The target was a bacterial ribulose-phosphate 3-epimerase.

Target sequence: MQQPVRIAPSILSADFARLGEEVRAVDAAGADWIHVDVMDGHFVPNLTIGPAVVKALRPHTAKTFDVHLMISPVDPFLAAFALGKKAGVSLNPATPAKMLDYVLEEVDLVLVMSVNPGFGGQSFITSQLRKIEAIRKQIDKAGLSIDLEVDGGIDPETARLAISAGADALVAGTATFRGGPDLYAENIRALRG

Starting minibinder: KKKELFKYVRKLARKLFKELEAEAYEIQLIATEDGYVHISLIFYKNGEVYYRDVGKVKLEDVQ

The predicted pose of the binder on its target:
């Protein structure tokens, strides 16, 4: 597929003192989704973005809040997925793709973690590329409309690898927010390629 | 058996989604050093998160 990859900046890398402005800036810079990775990203020992923060951020963007592990309240784009009934499945790096055999038809999104949760600053685990490929083939063979998202260690180089393997959505924190708001658009363009 | 467990996972997810009037849910599949893949369901409703541990399968039986 030659569909443009969706970029979901992870606001855990944004300036928490000014999250509303940060969300508006990254939205204007071309973000497709706003990623809120509270449980999945165990990069922070305590949850730093809870339901009250997500509600406060809602007026700052019309974009979908891409929430893994479940703090996002109702989102205008969730209504576009009909009725707030979005279902996802997430796999940590050690989870084999074969676990999807019995659940793939129940979900709208598969998230592959390409770093182990619980530690910040991890590099992309390149062995996940084969898993991403296998999952893309499984989705396509079944004729299902499921997003394949990859989270962890995404920068312009690993984005190319993940996209080539079949990802159609990428979560990027530092690679999006580095250098401040004037650079967000350039950073997002570099991730898309 | 994995097939029967995942039938239960799917039935439970649908049941709880309806009962909680949830807005979204996620199936979490986490392989851990104890040699299992743990299966959890997570539901969202009105900014609240509801957690349900469902079961586990041996990692060696999946690969």
């Amino acid at each position: 597929m030659q569909q443009p990859v969706r970029i979901a900046p992870s606001i855990l890398s944004a300036d928490f003192a000014r999250l509303g402005e940060e969300v508006r800036a990254v939205d204007a810079a071309g973000a497709d989704w706003i990623h809120v990775d509270v449980m999945d990203g165990h990069f922070v020992p305590n949850l730093t973005i809870g339901p009250a923060v997500v509600k406060a951020l809602r007026p700052h963007t019309a974009k979908t809040f891409d929430v893994h592990l479940m703090i996002s309240p109702v989102d205008p784009f969730l209504a576009a997925f009909a009725l707030g009934k979005k279902a996802g499945v997430s796999l940590n790096p050690a989870t084999p793709a074969k676990m999807l055999d019995y659940v793939l038809e129940e979900v709208d999104l598969v998230l592959v973690m390409s770093v182990n949760p619980g530690f910040g600053g991890q590099s992309f685990i390149t062995s996940q590329l084969r898993k991403i490929e296998a999952i893309r083939k499984q989705i396509d063979k079944a004729g299902l409309s499921i997003d394949l998202e990859v989270d962890g260690g995404i920068d312009p180089e690993t984005a190319r690898l993940a996209i080539s393997a079949g990802a159609d959505a990428l979560v990027a924190g530092t690679a999006t927010f580095r250098g401040g708001p004037d650079l967000y658009a350039e950073n997002i363009r570099a991730l898309r390629g | 058996k994995k097939k029967e467990l995942f039938k239960y996972v799917r039935k439970l997810a649908r049941k709880l989604f309806k009962e909680l009037e949830a807005e979204a849910y996620e199936i979490q599949l986490i392989a851990t050093e104890d040699g299992y893949v743990h299966i959890s369901l997570i539901f969202y409703k009105n900014g609240e998160v509801y957690y349900r541990d469902v079961g586990k399968v041996k990692l060696e039986d999946v690969q």

Nothing here was measured; all structures and effects on binding are computed predictions.

The first variant, E26M+Q28L+V37I+Y44F, was predicted to bind better than the starting design. Binder Glu26 had hydrogen-bonded to target Ser90 and touched Gly88; methionine lay against both, plus Phe77 and Val89. Leu28 reached target Val74, Ile37 added target Pro96 to its Met99 contact, and Phe44 met target Leu78 and Phe81, although binder Lys3 left target Tyr102. More nonpolar contact plausibly helped, but no single change could be credited. This variant became the current lead.

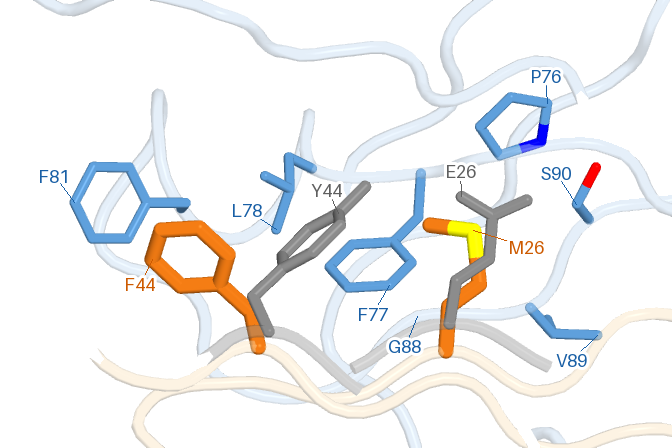
E26M and Y44F near target Phe77, Leu78, Phe81 and Ser90, with old side chains gray, new ones orange and target residues blue. Each close-up shows one of several predicted models, with close polar atoms joined by dashes; only those that persist from model to model count as bonds in the text.

A24F+S40Q left predicted binding essentially unchanged. Binder Ala24 had touched only target Lys86, while phenylalanine also covered Lys85 and Ala87. Gln40 merely grazed target Val74 and Asp75. The broader contact brought no net benefit, and neither change was kept.

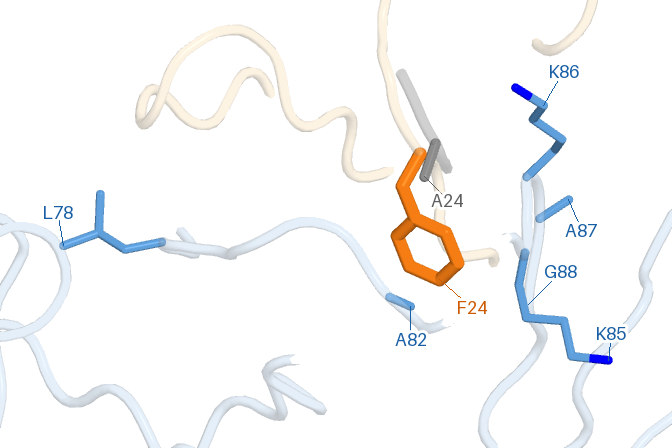
A24F beside target Lys85, Lys86 and Ala87.

With Y25I+M26V+A31N+V49I, predicted affinity fell sharply, and the binder could not be placed reliably on the target. In the current lead, binder Tyr25 made backbone hydrogen bonds to target Lys86 and Gly88, as Ala31 did to target Asn92 and Thr95. Met26 lay on the same binder strand, and Val49 touched target Leu69. Three changes along that strand may have spoiled its fit, but the cause remained uncertain.

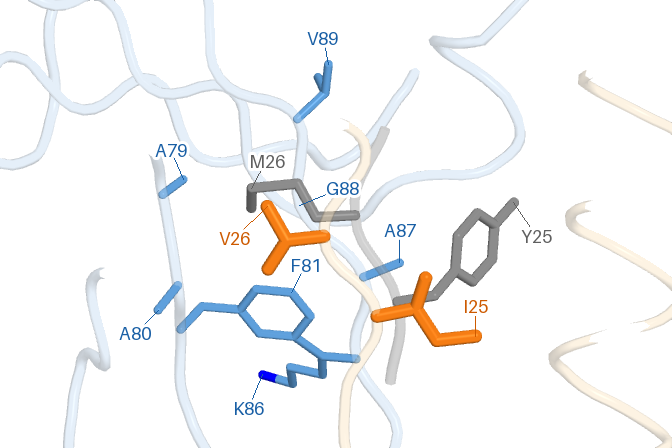
M26V and Y25I with target Lys86, Ala87, Gly88 and Val89.

I27L+Y51L came out behind the current lead in the prediction. Binder Leu27 retained isoleucine's backbone bonds to target Gly88 and Ser90 and its contacts with Val89 and Val103. Binder Tyr51 had rested on target Val74, which leucine hardly reached. Either that loss or the removal of isoleucine, whose beta-branched shape suits a strand, could have been responsible.

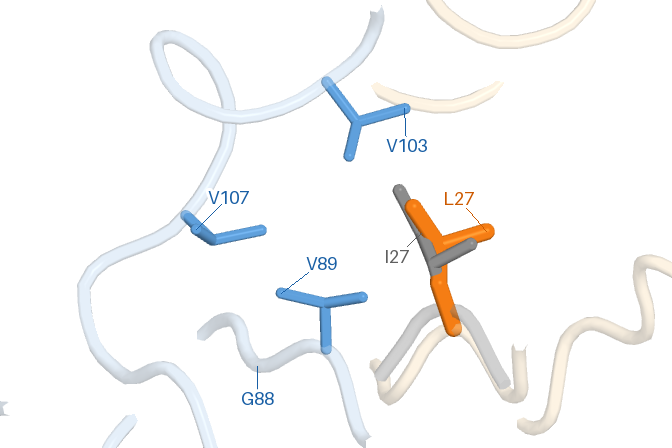
I27L facing target Val89, Val103 and Val107.

Predicted affinity rose with K2V+R10L, both in the binder's helix. Val2 touched target Tyr102, as lysine had. Leu10 stayed against target Glu106 but gave up arginine's hydrogen bond to the Tyr102 backbone. The binder shifted, its Leu29 and Val57 leaving target Met99 and its Val62 leaving target Pro96, so the contacts offered no clear reason for the gain. This variant became the current lead. In its pose, binder Leu28 only skimmed the target and Phe44 had no lasting contact.

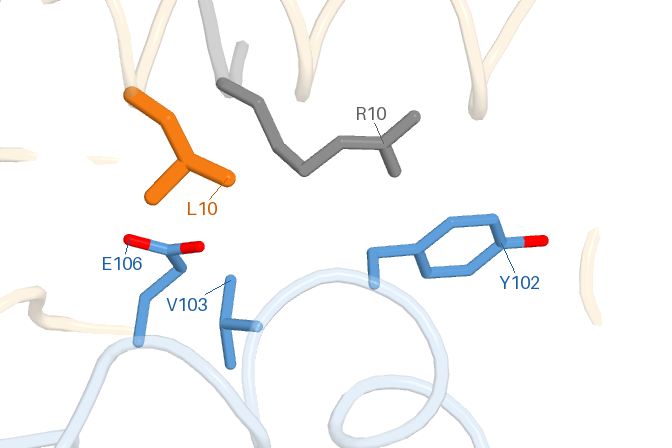
R10L near target Tyr102, Val103 and Glu106.

A24S+R52K was predicted to bind worse than this new lead. Binder Ser24 touched target Lys86 just as alanine had, and position 52 made no consistent contact with either side chain. A hydroxyl that shed water without finding a partner might have been costly, but the contacts did not settle the matter.

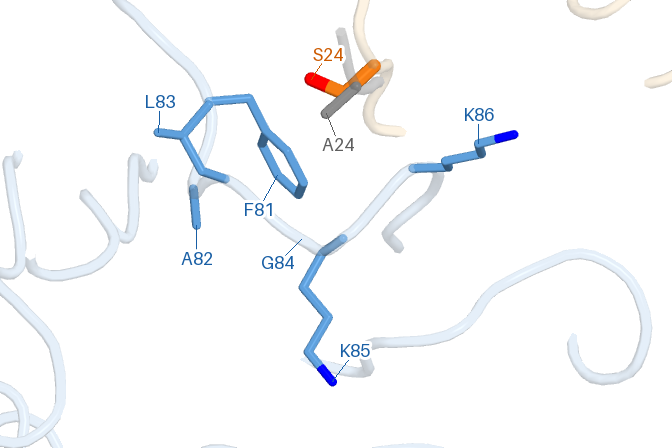
A24S next to target Phe81, Lys85 and Lys86.

F6L+A24R reduced predicted binding. Binder Leu6 still sat among target Met99, Tyr102 and Val103, while Arg24 added target Phe81 to its Lys86 contact and the binder moved. Leucine may have filled the nonpolar patch less fully than an aromatic ring, or arginine's positive charge may have been unwelcome beside a lysine.

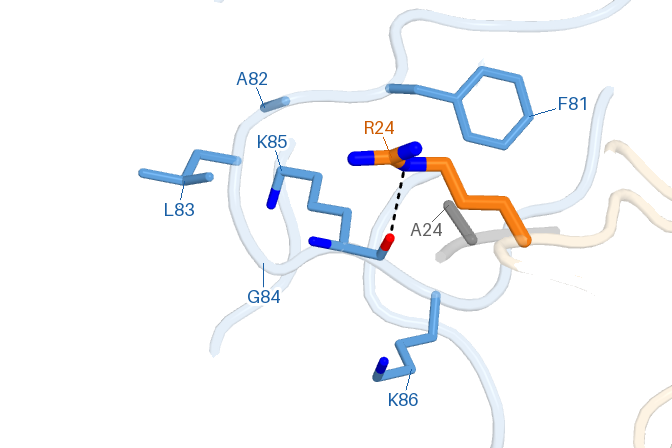
A24R with target Phe81, Lys85 and Lys86.

L29P+V62I came out far behind in the prediction. The backbone of binder Leu29 had paired with those of target Ser90 and Asn92. With proline, both links disappeared and the pose changed, though the bond to target Thr95 survived. Proline has no amide hydrogen to donate and fits poorly in a strand, so broken pairing was the likely cause. Binder Ile62 added contacts with target Pro96 and Lys98, which did not rescue the variant.

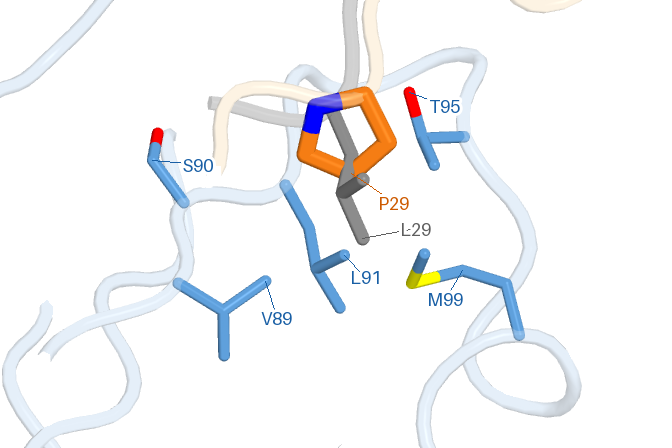
L29P alongside target Val89, Ser90, Thr95 and Met99.

Predicted affinity fell with G47I+L59Y, two changes in binder loops. Gly47 had brushed target Pro51 and Lys55, whereas isoleucine settled against Pro51. Tyr59 took over leucine's contact with target Pro96, and the binder repositioned. These contacts did not explain the decline, although the loop may have needed glycine's flexibility.

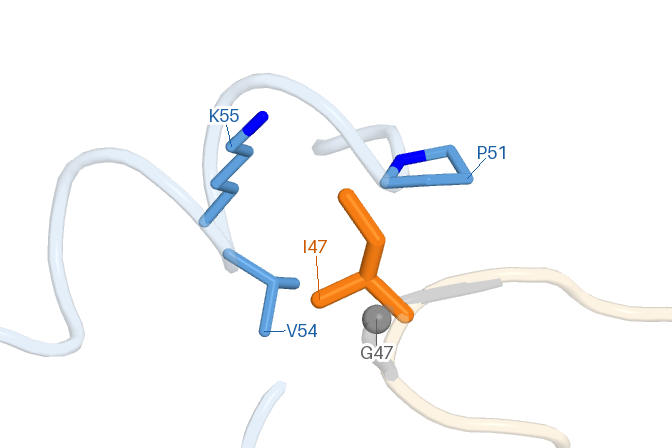
G47I near target Pro51, Val54 and Lys55.

V2T+L10P+E23T+Y51L was predicted to bind much worse. In an altered pose, binder Thr2 lost hold of target Tyr102, while Pro10 still touched target Glu106. Thr23 remained at the fringe of target Lys86, and Leu51 gained a contact with target Pro76. Proline within the helix was the main suspect, since it interrupts helical hydrogen bonding, but it was not tested alone.

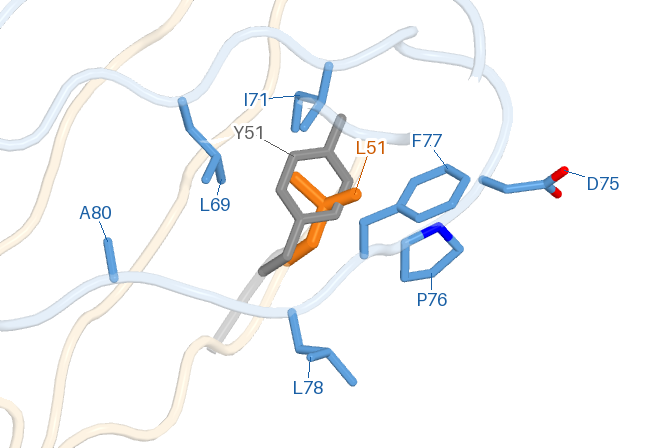
Y51L among target Ile71, Pro76 and Phe77.

Predicted binding was greatly reduced by F6G+V49W. Binder Phe6 had covered target Met99, Tyr102 and Val103; glycine lost the first and scarcely reached the others. Binder Trp49 found target Leu78 and Ala79 as the complex rearranged. Removing the ring probably left a gap and weakened the helix, consistent with the milder decline of the variant carrying F6L, though the bulky tryptophan could also have displaced the binder.

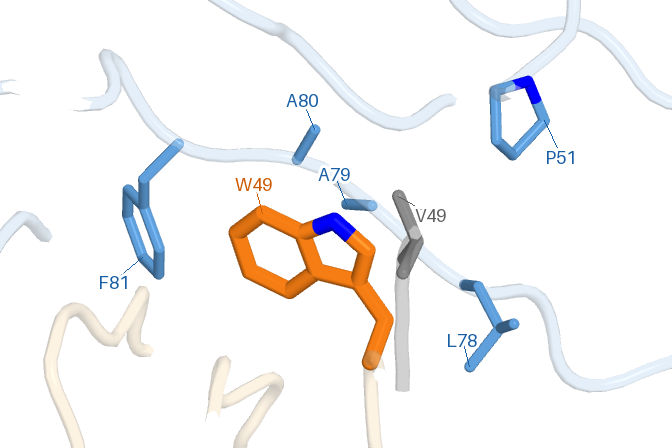
V49W beside target Pro51, Leu78 and Ala79.

With L29Q+I30L, predicted affinity fell steeply. Binder Gln29 lost leucine's contact with target Val89 and its backbone bonds to Ser90, Asn92 and Thr95, while position 30 stayed marginal. The binder moved, its Ala31 lost its own backbone bonds, and its Ile27 left target Val103. Glutamine can pair through its backbone, unlike proline, so the result suggested that leucine's nonpolar side chain helped seat the strand.

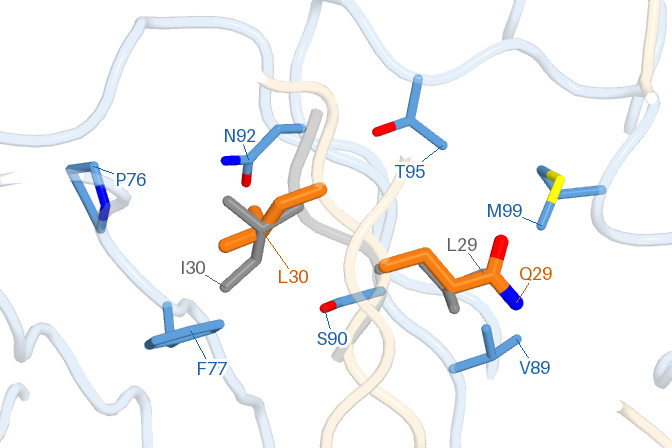
L29Q and I30L along target Val89, Ser90, Asn92 and Thr95.

M26D+A31H+T32V+F44L was predicted to bind far worse, and no dependable model of the complex emerged. In the current lead, binder Met26 lay over target Gly88, Val89 and Ser90, and Ala31 nestled against target Ala94 and Thr95. Binder Thr32 and Phe44 had no stable contacts. A short, charged residue at 26 or a bulky ring at 31 could each have disturbed the paired strand.

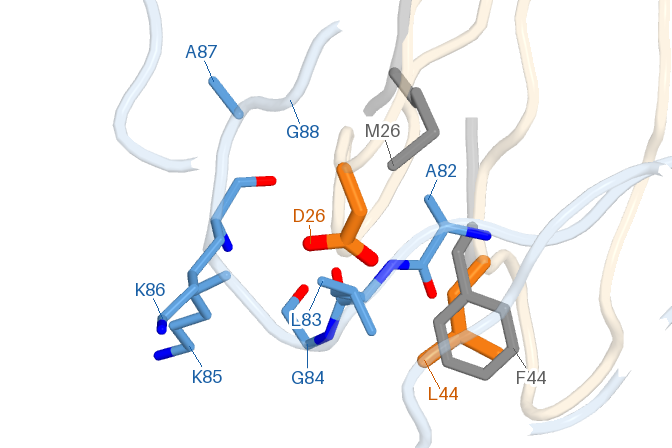
M26D and F44L, overlaid on the earlier design's pose, with target Lys86, Ala87 and Gly88.

L28Q+A31M came out behind in the prediction. Restoring binder Gln28 traded a faint contact with target Ser90 for one with Ile71. Met31 kept alanine's contacts with target Ala94 and Thr95, but both it and binder Leu29 lost their backbone bonds to target Asn92. Every variant that enlarged position 31 had fared worse, suggesting limited room there, although each carried other changes.

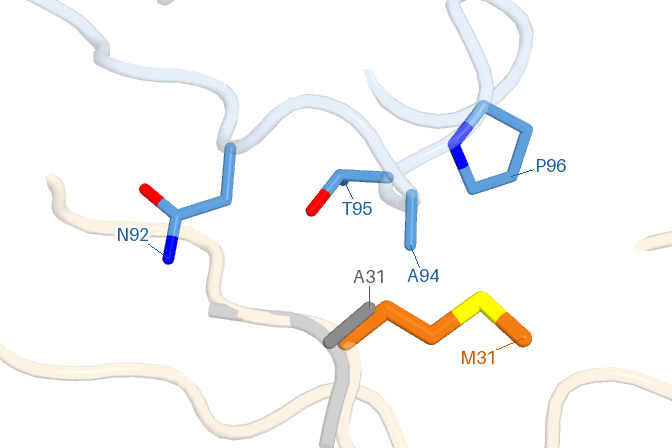
A31M against target Asn92, Ala94 and Thr95.

For A24S+E33P, predicted binding was reduced. Binder Ser24 again preserved the contact with target Lys86, and loop position 33 did not engage the target before or after. The contacts gave no explanation, but a second decline involving A24S pointed tentatively to serine, without excluding strain from proline.

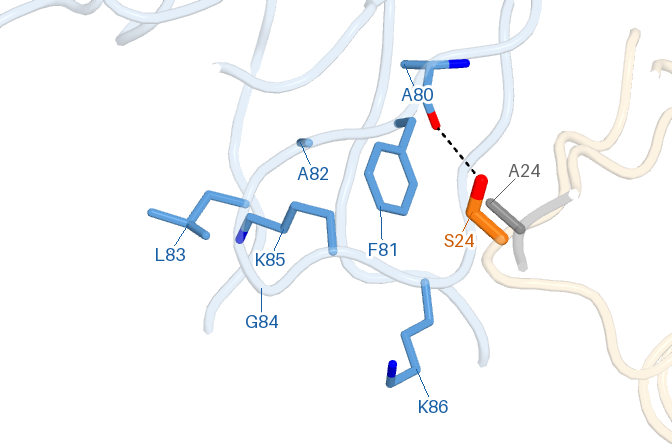
A24S with target Phe81, Gly84 and Lys86.

The best design overall carried K2V+R10L+E26M+Q28L+V37I+Y44F, from the first and fifth variants. It was predicted to bind better than the starting design, with a confidently modelled interface.

Final sequence: KVKELFKYVLKLARKLFKELEAEAYMILLIATEDGYIHISLIFFKNGEVYYRDVGKVKLEDVQ

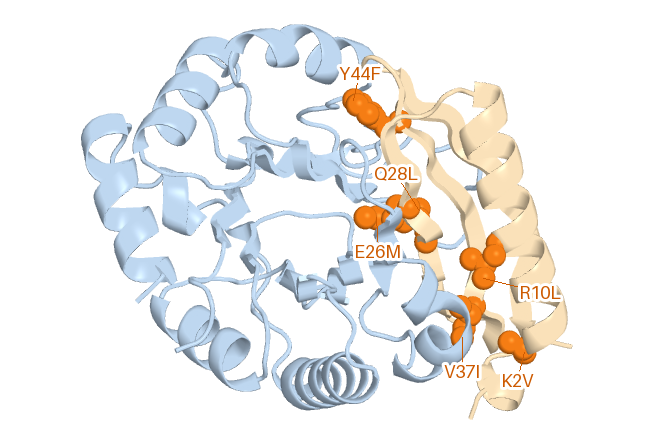
The whole final complex, with the target pale blue, the binder pale orange and side chains that differ from the start as orange spheres.

The predictions favored a binder strand paired along the target from Lys86 to Thr95, held by backbone bonds from binder Tyr25, Ile27, Leu29 and Ala31. The preferred side chains appeared to be nonpolar: methionine at 26, isoleucine at 27 and leucine at 29 around target Val89, with a small alanine at 31. On the binder's helix, the best design placed aromatic Phe6 against target Met99, Tyr102 and Val103, flanked by nonpolar Val2 and Leu10, while positively charged Arg14 formed a salt bridge with target Glu106. Aliphatic binder Ile37, Leu59 and Val62 covered target Pro96 and Met99.

Because changes always came in groups, preferences at single positions remained inferences. The predictions argued against proline in the binder's helix or paired strand, smaller residues at 6, serine at 24, aspartate at 26, a polar residue at 29 and bulk at 31. Extra contacts at the edges did not make up for losing the strand pairing or the aromatic anchor.